# Side-chain replacements in a nanobody against a head-tail adaptor protein

The starting design is a 119-residue nanobody (VHH) modelled against a head-tail adaptor protein from Bacillota, possibly one domain of it.

Target: MAKKIYDKPIIVQKIDEDTEKWKSIYTLHANVNKTRQGEEYLSAGAIQSKNKLTFEVRYFKKIEDIELNTQLYRILFNGNIYDIHDYDDYRYEHKNVRLLGVSQ

Starting nanobody: QVQLQESGGGLVQAGGSLRLSCAASGTTPDQTYDGWYRQAPGKQREWVAGITDEGIAVYADFVKGRFTISRDNAKNTVFLQMNSLKPEDTAVYYCNRRDLDDPGADDPWGKGTQVTVSS

Modelled complex:
């Protein structure tokens, strides 16, 4: 069933640690969802003004490097820059990967 | 100081074409992510297209192949070629340059250029 649509273009960048410059390494199509409702409960006293988005993309072998190296990667989407705060390959089935992006 | 100046807007009939330009000064094109946005009266500003300093372009779904973003780094200028224009494309168009080395900074906007598409 085609409930999820992977139609939003995103750019994944990786920092070159030697030069400290960001390079665009993937152009992917993502299913993008806002997670703000869960954040509103946590931010009742607070804190939260940042946009959090879930970027779901199709799995490919090299995407696995993000899981333990999220600080080396980020996402460009709709003119904004999102840091990656989580990587989720559901049950390690290697079908789709969810990336939690937080805008600065 | 960073300044952006849009130009190339105007009044055009449906099906027509316009080419928008965004001249940047006070900034270099290296390590940037440039975008075109639009805002119609009473609506939120929406992203139209983006292009990295490497030339990688991405587009909002509603563009459907009608617009092309490009940049000329030697001239420090970003373009939006708009073809097959529709009345719903009527808006003020803005460019913005994001500094990829300082993603938390408030990057400046230009003043915008009006695009009006008549039926």
């Amino acid at each position: 069933m085609a409930k999820k649509i992977y139609d939003k273009p995103i750019i994944v960048q990786k920092i070159d640690e030697d030069t400290e410059k960001w390079k665009s390494i993937y152009t992917l199509h993502a299913n993008v969802n806002k997670t703000r409702q869960g954040e509103e409960y946590l931010s009742a006293g607070a804190i939260q003004s940042k946009n959090k988005l879930t970027f779901e993309v199709r799995y490919f072998k090299k995407i696995e490097d993000i899981e333990l190296n999220t600080q080396l990667y980020r996402i460009l989407f709709n003119g904004n820059i999102y840091d990656i705060h989580d990587y989720d390959d559901y049950r390690y089935e290697h079908k789709n990967v969810r990336l939690l992006g937080v805008s600065q | 100081q960073v300044q952006l100046q849009e130009s190339g807007g105007g009044l055009v009939q449906a099906g027509g074409s316009l080419r928008l330009s965004c001249a940047a000064s006070g900034t270099t094109p290296d390590q940037t992510y440039d975008g075109w946005y639009r805002q119609a009266p009473g609506k939120q500003r929406e992203w139209v297209a983006g292009i990295t300093d490497e030339g990688i372009a991405v587009y909002a779904d509603f563009v459907k192949g009608r617009f092309t973003i490009s940049r000329d780094n030697a001239k420090n200028t970003v373009f939006l070629q708009m073809n097959s224009l529709k009345p719903e494309d009527t808006a003020v168009y803005y460019c913005n340059r994001r500094d990829l080395d300082d993603p938390g900074a408030d990057d400046p906007w230009g003043k915008g250029t009006q695009v009006t598409v008549s039926s």

Numbering runs sequentially along each chain and follows no antibody scheme. Nothing here is measured: the structures are predicted, and each outcome comes from comparing computed interface scores.

The nanobody sits mainly on the target's strands. In CDR1, Q31 reaches target K21 and W22, while Y33 rests on L76 and G79. In CDR2, E54 hydrogen-bonds to target S24, and I56 and V58 cover the patch formed by P9 and I11. In CDR3, R98 bonds to target G79 and N80, L100 meets R74, L76 and I81, and P103 lies against I81 and Q104. Framework W47 touches target N78.

Each trial makes its replacements in the baseline, the best design up to that point.

## Trial 1: D102N

D102N is superior to the starting design by the score and becomes the baseline. The replacement removes a negative charge from CDR3 with little change in shape. Neither side chain makes a steady contact with the target, so the contacts leave the gain unexplained.

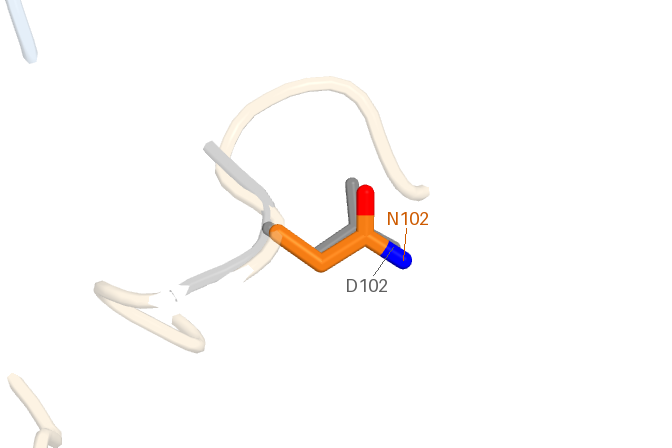
D102N, with no target residue near enough to draw; close-ups show the old side chain in gray, the new in orange and target residues in blue. Here and below, any dashes link polar atoms that lie close in one sampled model; the description keeps to bonds found in a majority of the models.

## Trial 2: Q31L

Q31L brings a large predicted loss and is dropped. Leucine still lies against target K21, but its side chain cannot reproduce glutamine's hydrogen bond to the W22 backbone. Binder Y37 also loses a bond to the target's G79 backbone. Position 31 seems to need a polar tip to pair with the exposed strand backbone.

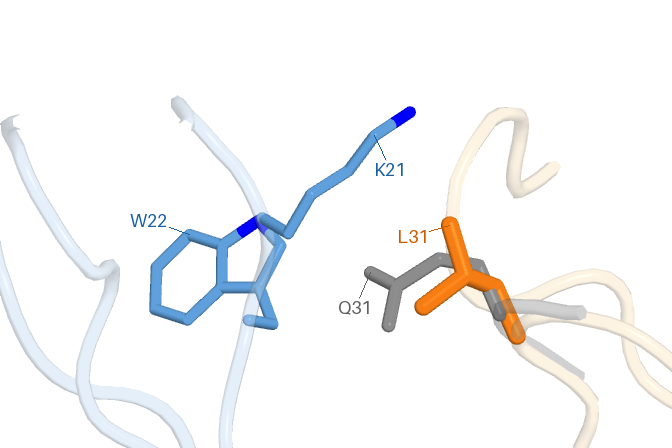
Q31L beside target K21 and W22.

## Trial 3: Y33K/I56T

Y33K/I56T is far inferior by the score, and the baseline stands. Previously Y33 covered target L76 and G79, and I56 covered I11; the variant cannot be placed on the target with confidence. Putting a charge and a hydroxyl on these nonpolar surfaces is a plausible cause, though the two effects cannot be separated.

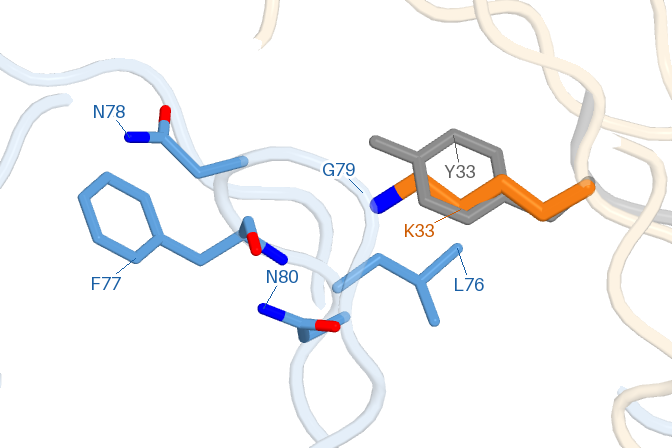
Y33K, laid onto the earlier design's pose, near target L76, N78 and G79.

## Trial 4: V58A

V58A leaves the score about level and is not kept. Valine covers target P9 and I11, whereas alanine only grazes I11. Elsewhere, binder R98 gains packing against target G79. Either that compensates or the valine's bulk contributes little.

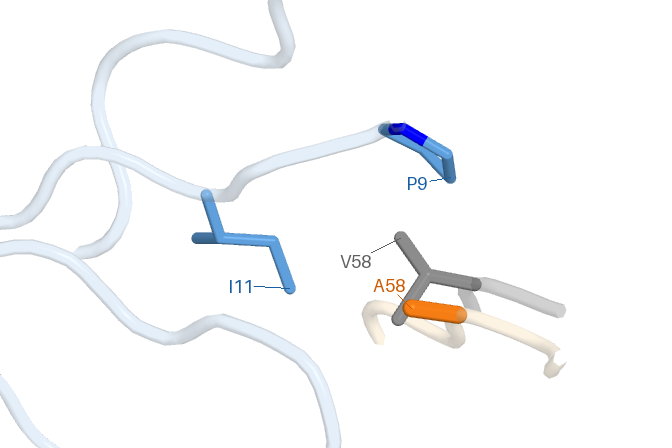
V58A beside target P9 and I11.

## Trial 5: Y33W

With Y33W there is no clear predicted gain or loss, so tyrosine stays. The larger ring keeps target L76 and G79 and also reaches I11. Binder D61 picks up target K8, while P103 loses its packing on I81. The site evidently has room for a bigger ring but does not reward it.

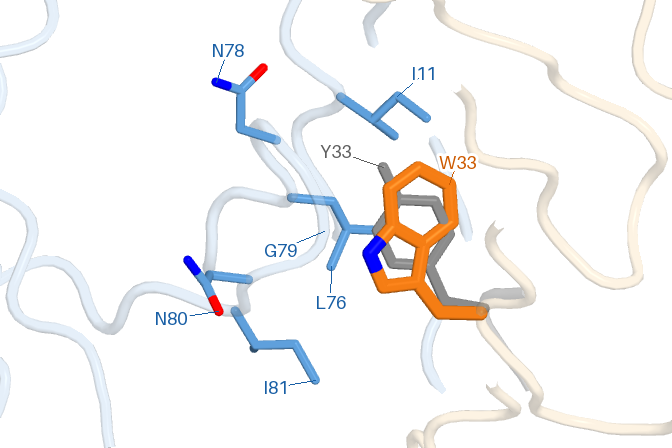
Y33W among target I11, L76, G79 and I81.

## Trial 6: E54Y

E54Y produces a large predicted loss and is set aside. Glutamate hydrogen-bonds to both the backbone and the side chain of target S24; with tyrosine, no reliable pose emerges. A carboxylate can accept both bonds in a compact arrangement that a bulky phenol probably cannot match. As a single replacement, this trial isolates the importance of E54.

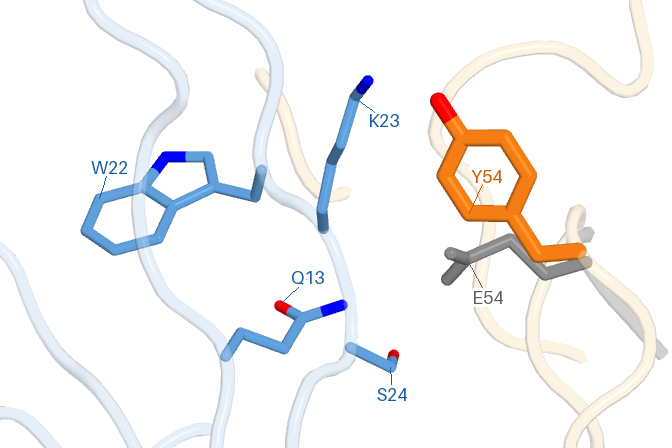
E54Y near target W22, K23 and S24.

## Trial 7: E54R/L100I/P103L

E54R/L100I/P103L falls far below the baseline by the score and is discarded. In the baseline, E54 bonds to target S24, L100 bonds to R74 through its backbone and packs against R74 and I81, and P103 touches I81. The variant's placement is too uncertain to assign contacts. Exchanging an acceptor for a positively charged donor at 54 could be enough, but the CDR3 replacements may contribute.

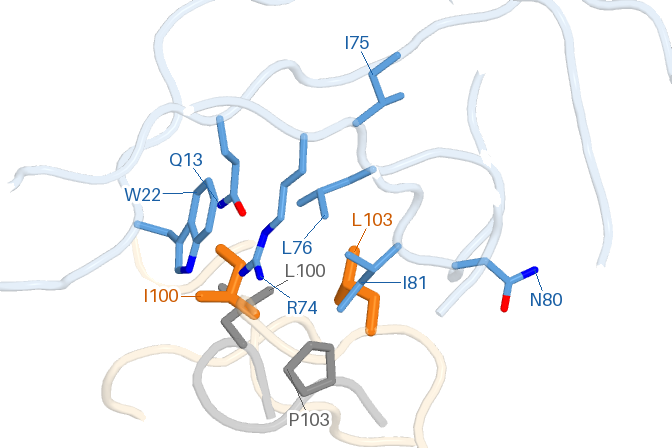
L100I and P103L, laid onto the earlier design's pose, near target R74, L76 and I81.

## Trial 8: D30E/Y33L/D101L

D30E/Y33L/D101L gives a predicted gain, and all three replacements enter the baseline. L33 covers target L76 and G79 as tyrosine did, so an aromatic ring appears unnecessary. L101, like the aspartate, only brushes target E20, K21 and W22, though it removes a negative charge near E20. E30 lacks the salt bridge that D30 made with target K21, and binder Y37 loses its bond to G79.

The contacts do not account for the gain, and no single replacement can take credit. Since the Y37 bond is dispensable here, its loss is unlikely to be the main problem with Q31L.

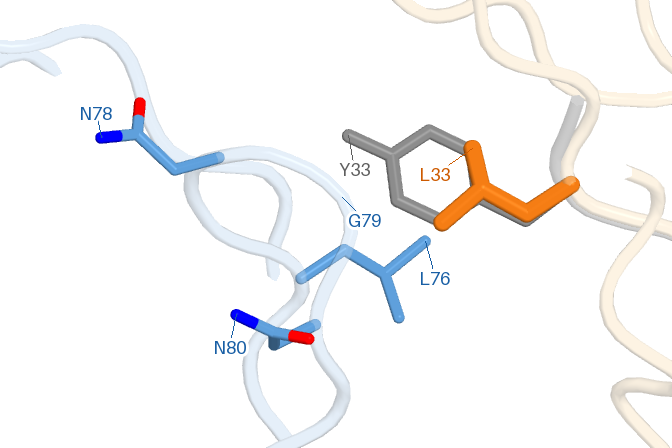
Y33L beside target L76, N78, G79 and N80.

## Trial 9: E54F/L100M/P103R

E54F/L100M/P103R is a large predicted loss, leaving the baseline as it is. F54 has no polar group for target S24 and makes no steady contact. M100 keeps the backbone bond to target R74, but both it and R103 lose the packing against I81. Two parts of the interface thin out together, so the cost cannot be assigned to one.

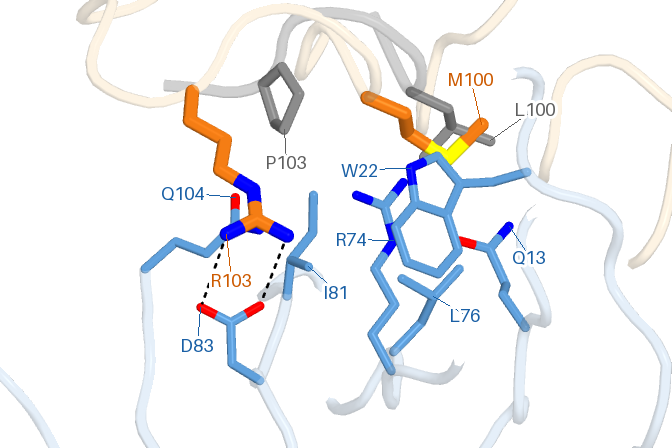
L100M and P103R near target R74, L76, I81 and Q104.

## Trial 10: D99R

By the score, D99R is about equal to the baseline, and it is not adopted. Both side chains only skim target I81. Binder E30 gains a salt bridge to target K21 and E54 gains packing on K23, with no net benefit. Tolerance of a charge reversal suggests that position 99 is peripheral.

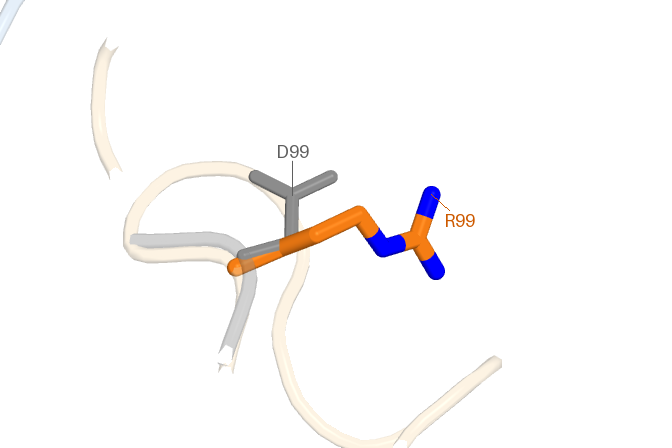
D99R, with no target residue close enough to draw.

## Trial 11: L33F/L100Y

L33F/L100Y is inferior by the score and is not carried forward. F33 keeps target L76 and G79. Y100 retains the backbone bond to target R74, adds a hydrogen bond to Q13 and packs against Q13, W22 and R74, but gives up I81. The added contacts therefore do not yield a better design. Earlier designs accommodate rings at 33, which makes Y100 the likelier cause, although it is not tested alone.

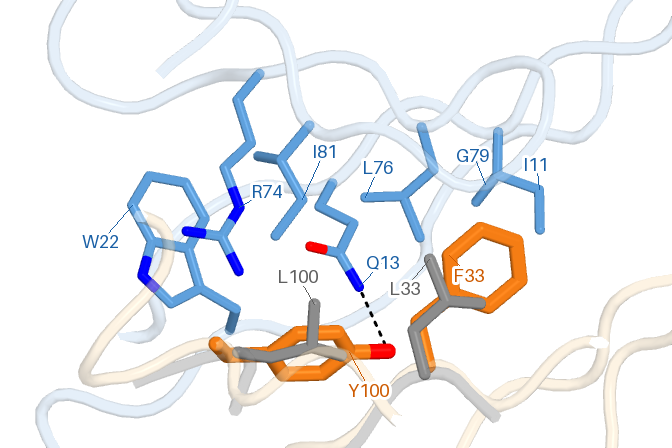
L100Y and L33F among target Q13, W22, R74, L76, G79 and I81.

## Trial 12: A105Y

A105Y makes essentially no difference to the score, and alanine remains. Neither residue contacts the target steadily, so the added ring apparently finds no surface to cover.

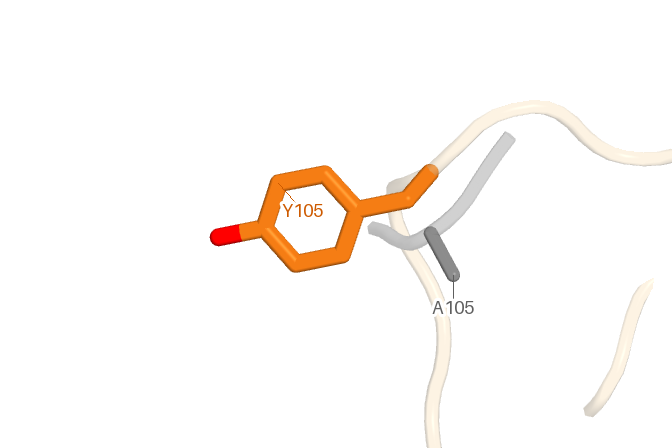
A105Y, with no target residue within drawing range.

## Trial 13: Y59S/D99N/L101A

The predicted effect of Y59S/D99N/L101A is roughly neutral, and the baseline is unchanged. Positions 59 and 99 remain at the fringe of target P9 and I81, respectively. A101 gives up leucine's faint contact with target E20, K21 and W22. These rim positions seem permissive, and leucine's bulk at 101 looks inessential.

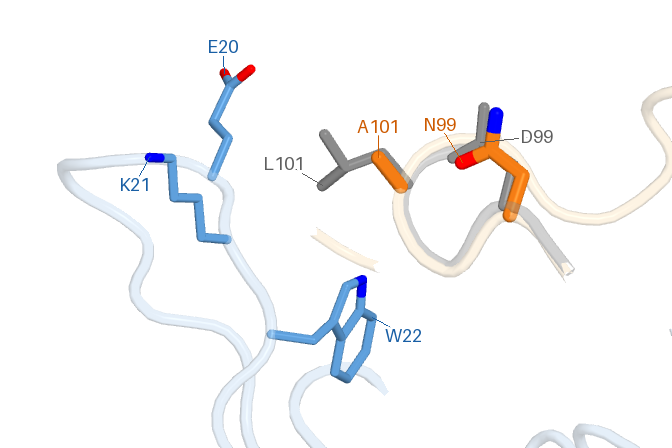
L101A and D99N, with target E20, K21 and W22.

## Trial 14: E54H/R98H/L100V

E54H/R98H/L100V scores as far inferior and is rejected. The original residues bond to target S24, G79, N80 and R74, with L100 also covering I81; the variant has no trustworthy pose. Histidine lacks both glutamate's carboxylate and arginine's reach, and valine is shorter than leucine. Any or all of these differences could matter.

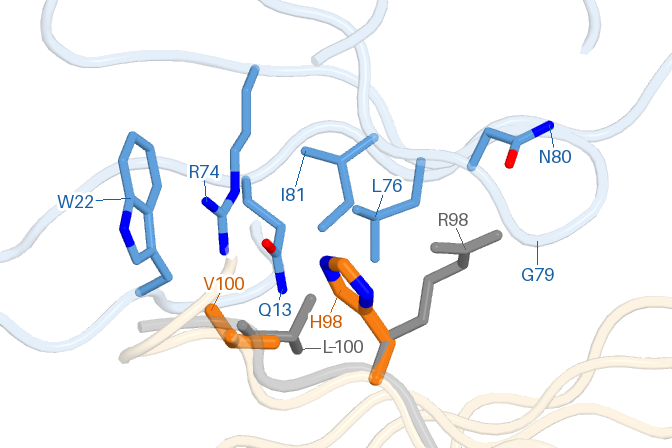
L100V and R98H, laid onto the earlier design's pose, near target R74, G79, N80 and I81.

## Trial 15: R98E/L100H

A large predicted loss follows R98E/L100H, so neither replacement is kept. The model cannot settle on a pose, even with E54 intact. Glutamate cannot donate the hydrogen bond that R98 offers the target's G79 backbone, and the bond to N80 is also at risk. Histidine is a more polar partner for target I81 than leucine. The result points to this pair of positions without distinguishing them.

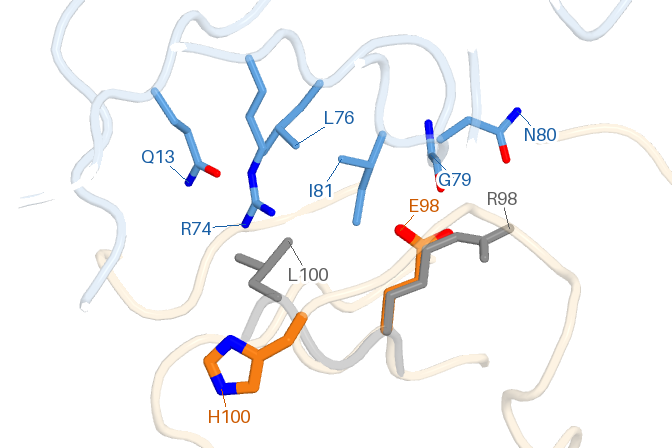
L100H and R98E, laid onto the earlier design's pose, near target R74, G79, N80 and I81.

## Trial 16: P103F

P103F is inferior to the baseline by the score, and proline stays. Proline rests against target I81, whereas phenylalanine lies against Q104 instead. Y33W also loses this I81 contact without a net cost, so proline's restraint of the CDR3 backbone may matter as well as its packing.

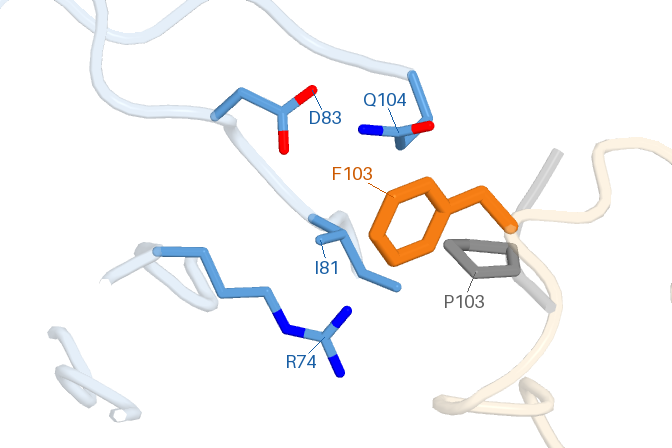
P103F near target R74, I81, D83 and Q104.

## Trial 17: T28I/D106P

T28I/D106P yields a predicted gain and becomes the baseline. Neither position touches the target steadily, before or after. Elsewhere, binder E30 gains packing and a salt bridge with target K21, and W47 gains P9. Binder Q31 loses its packing on K21, and D61 loses a salt bridge to target K8. An indirect effect, perhaps proline stiffening CDR3, is possible, but neither replacement is isolated.

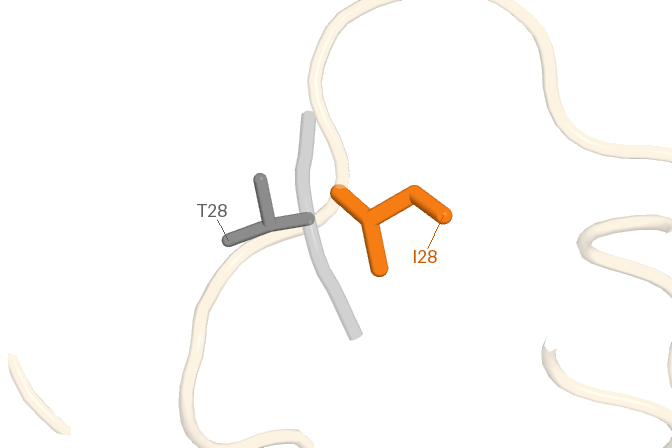
T28I, with no target residue near enough to show.

## The final design

The best design carries T28I/D30E/Y33L/D101L/D102N/D106P. It is far superior to the start by the score and its interface is confidently predicted, though whether it really binds is unknown.

Final nanobody: QVQLQESGGGLVQAGGSLRLSCAASGTIPEQTLDGWYRQAPGKQREWVAGITDEGIAVYADFVKGRFTISRDNAKNTVFLQMNSLKPEDTAVYYCNRRDLLNPGAPDPWGKGTQVTVSS

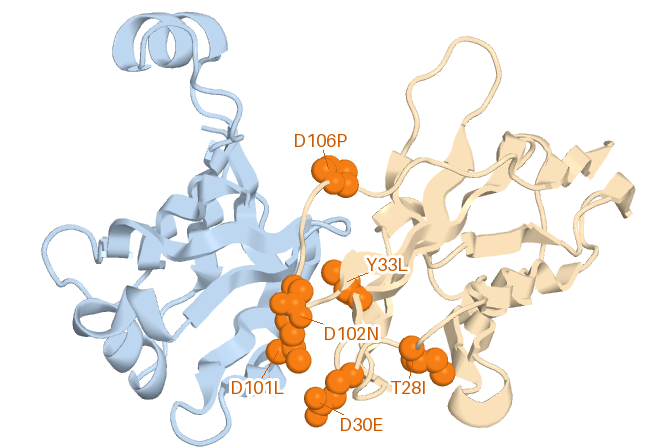
The final complex, with the target in pale blue, the binder in pale orange and side chains that differ from the start as orange spheres.

## What the predictions favor on this target

The predictions favor hydrogen-bonding side chains along the target's W22–S24 strand: glutamine at binder position 31 for the W22 backbone, and glutamate at 54 for S24. Single replacements support both. R98, which donates to the target's G79–N80 region, also looks worth keeping, although it is only ever changed alongside other residues.

Nonpolar side chains suit the target's L76, I81 and I11. Binder position 33 accepts leucine or an aromatic ring, while L100 and P103 cover I81, and every variant that changes either is inferior. I56 covers I11, but is never tested alone. Positions 58, 59, 99, 101 and 105 appear more forgiving.

Each gain includes the removal of an aspartate with little or no target contact, at 101, 102 or 106. Lower negative charge is not a general rule, however, since D99R is neutral in effect.

The predictions disfavor trading the polar anchors for hydrophobic bulk, placing polar or charged groups on the nonpolar patches, and enlarging side chains merely to add contacts.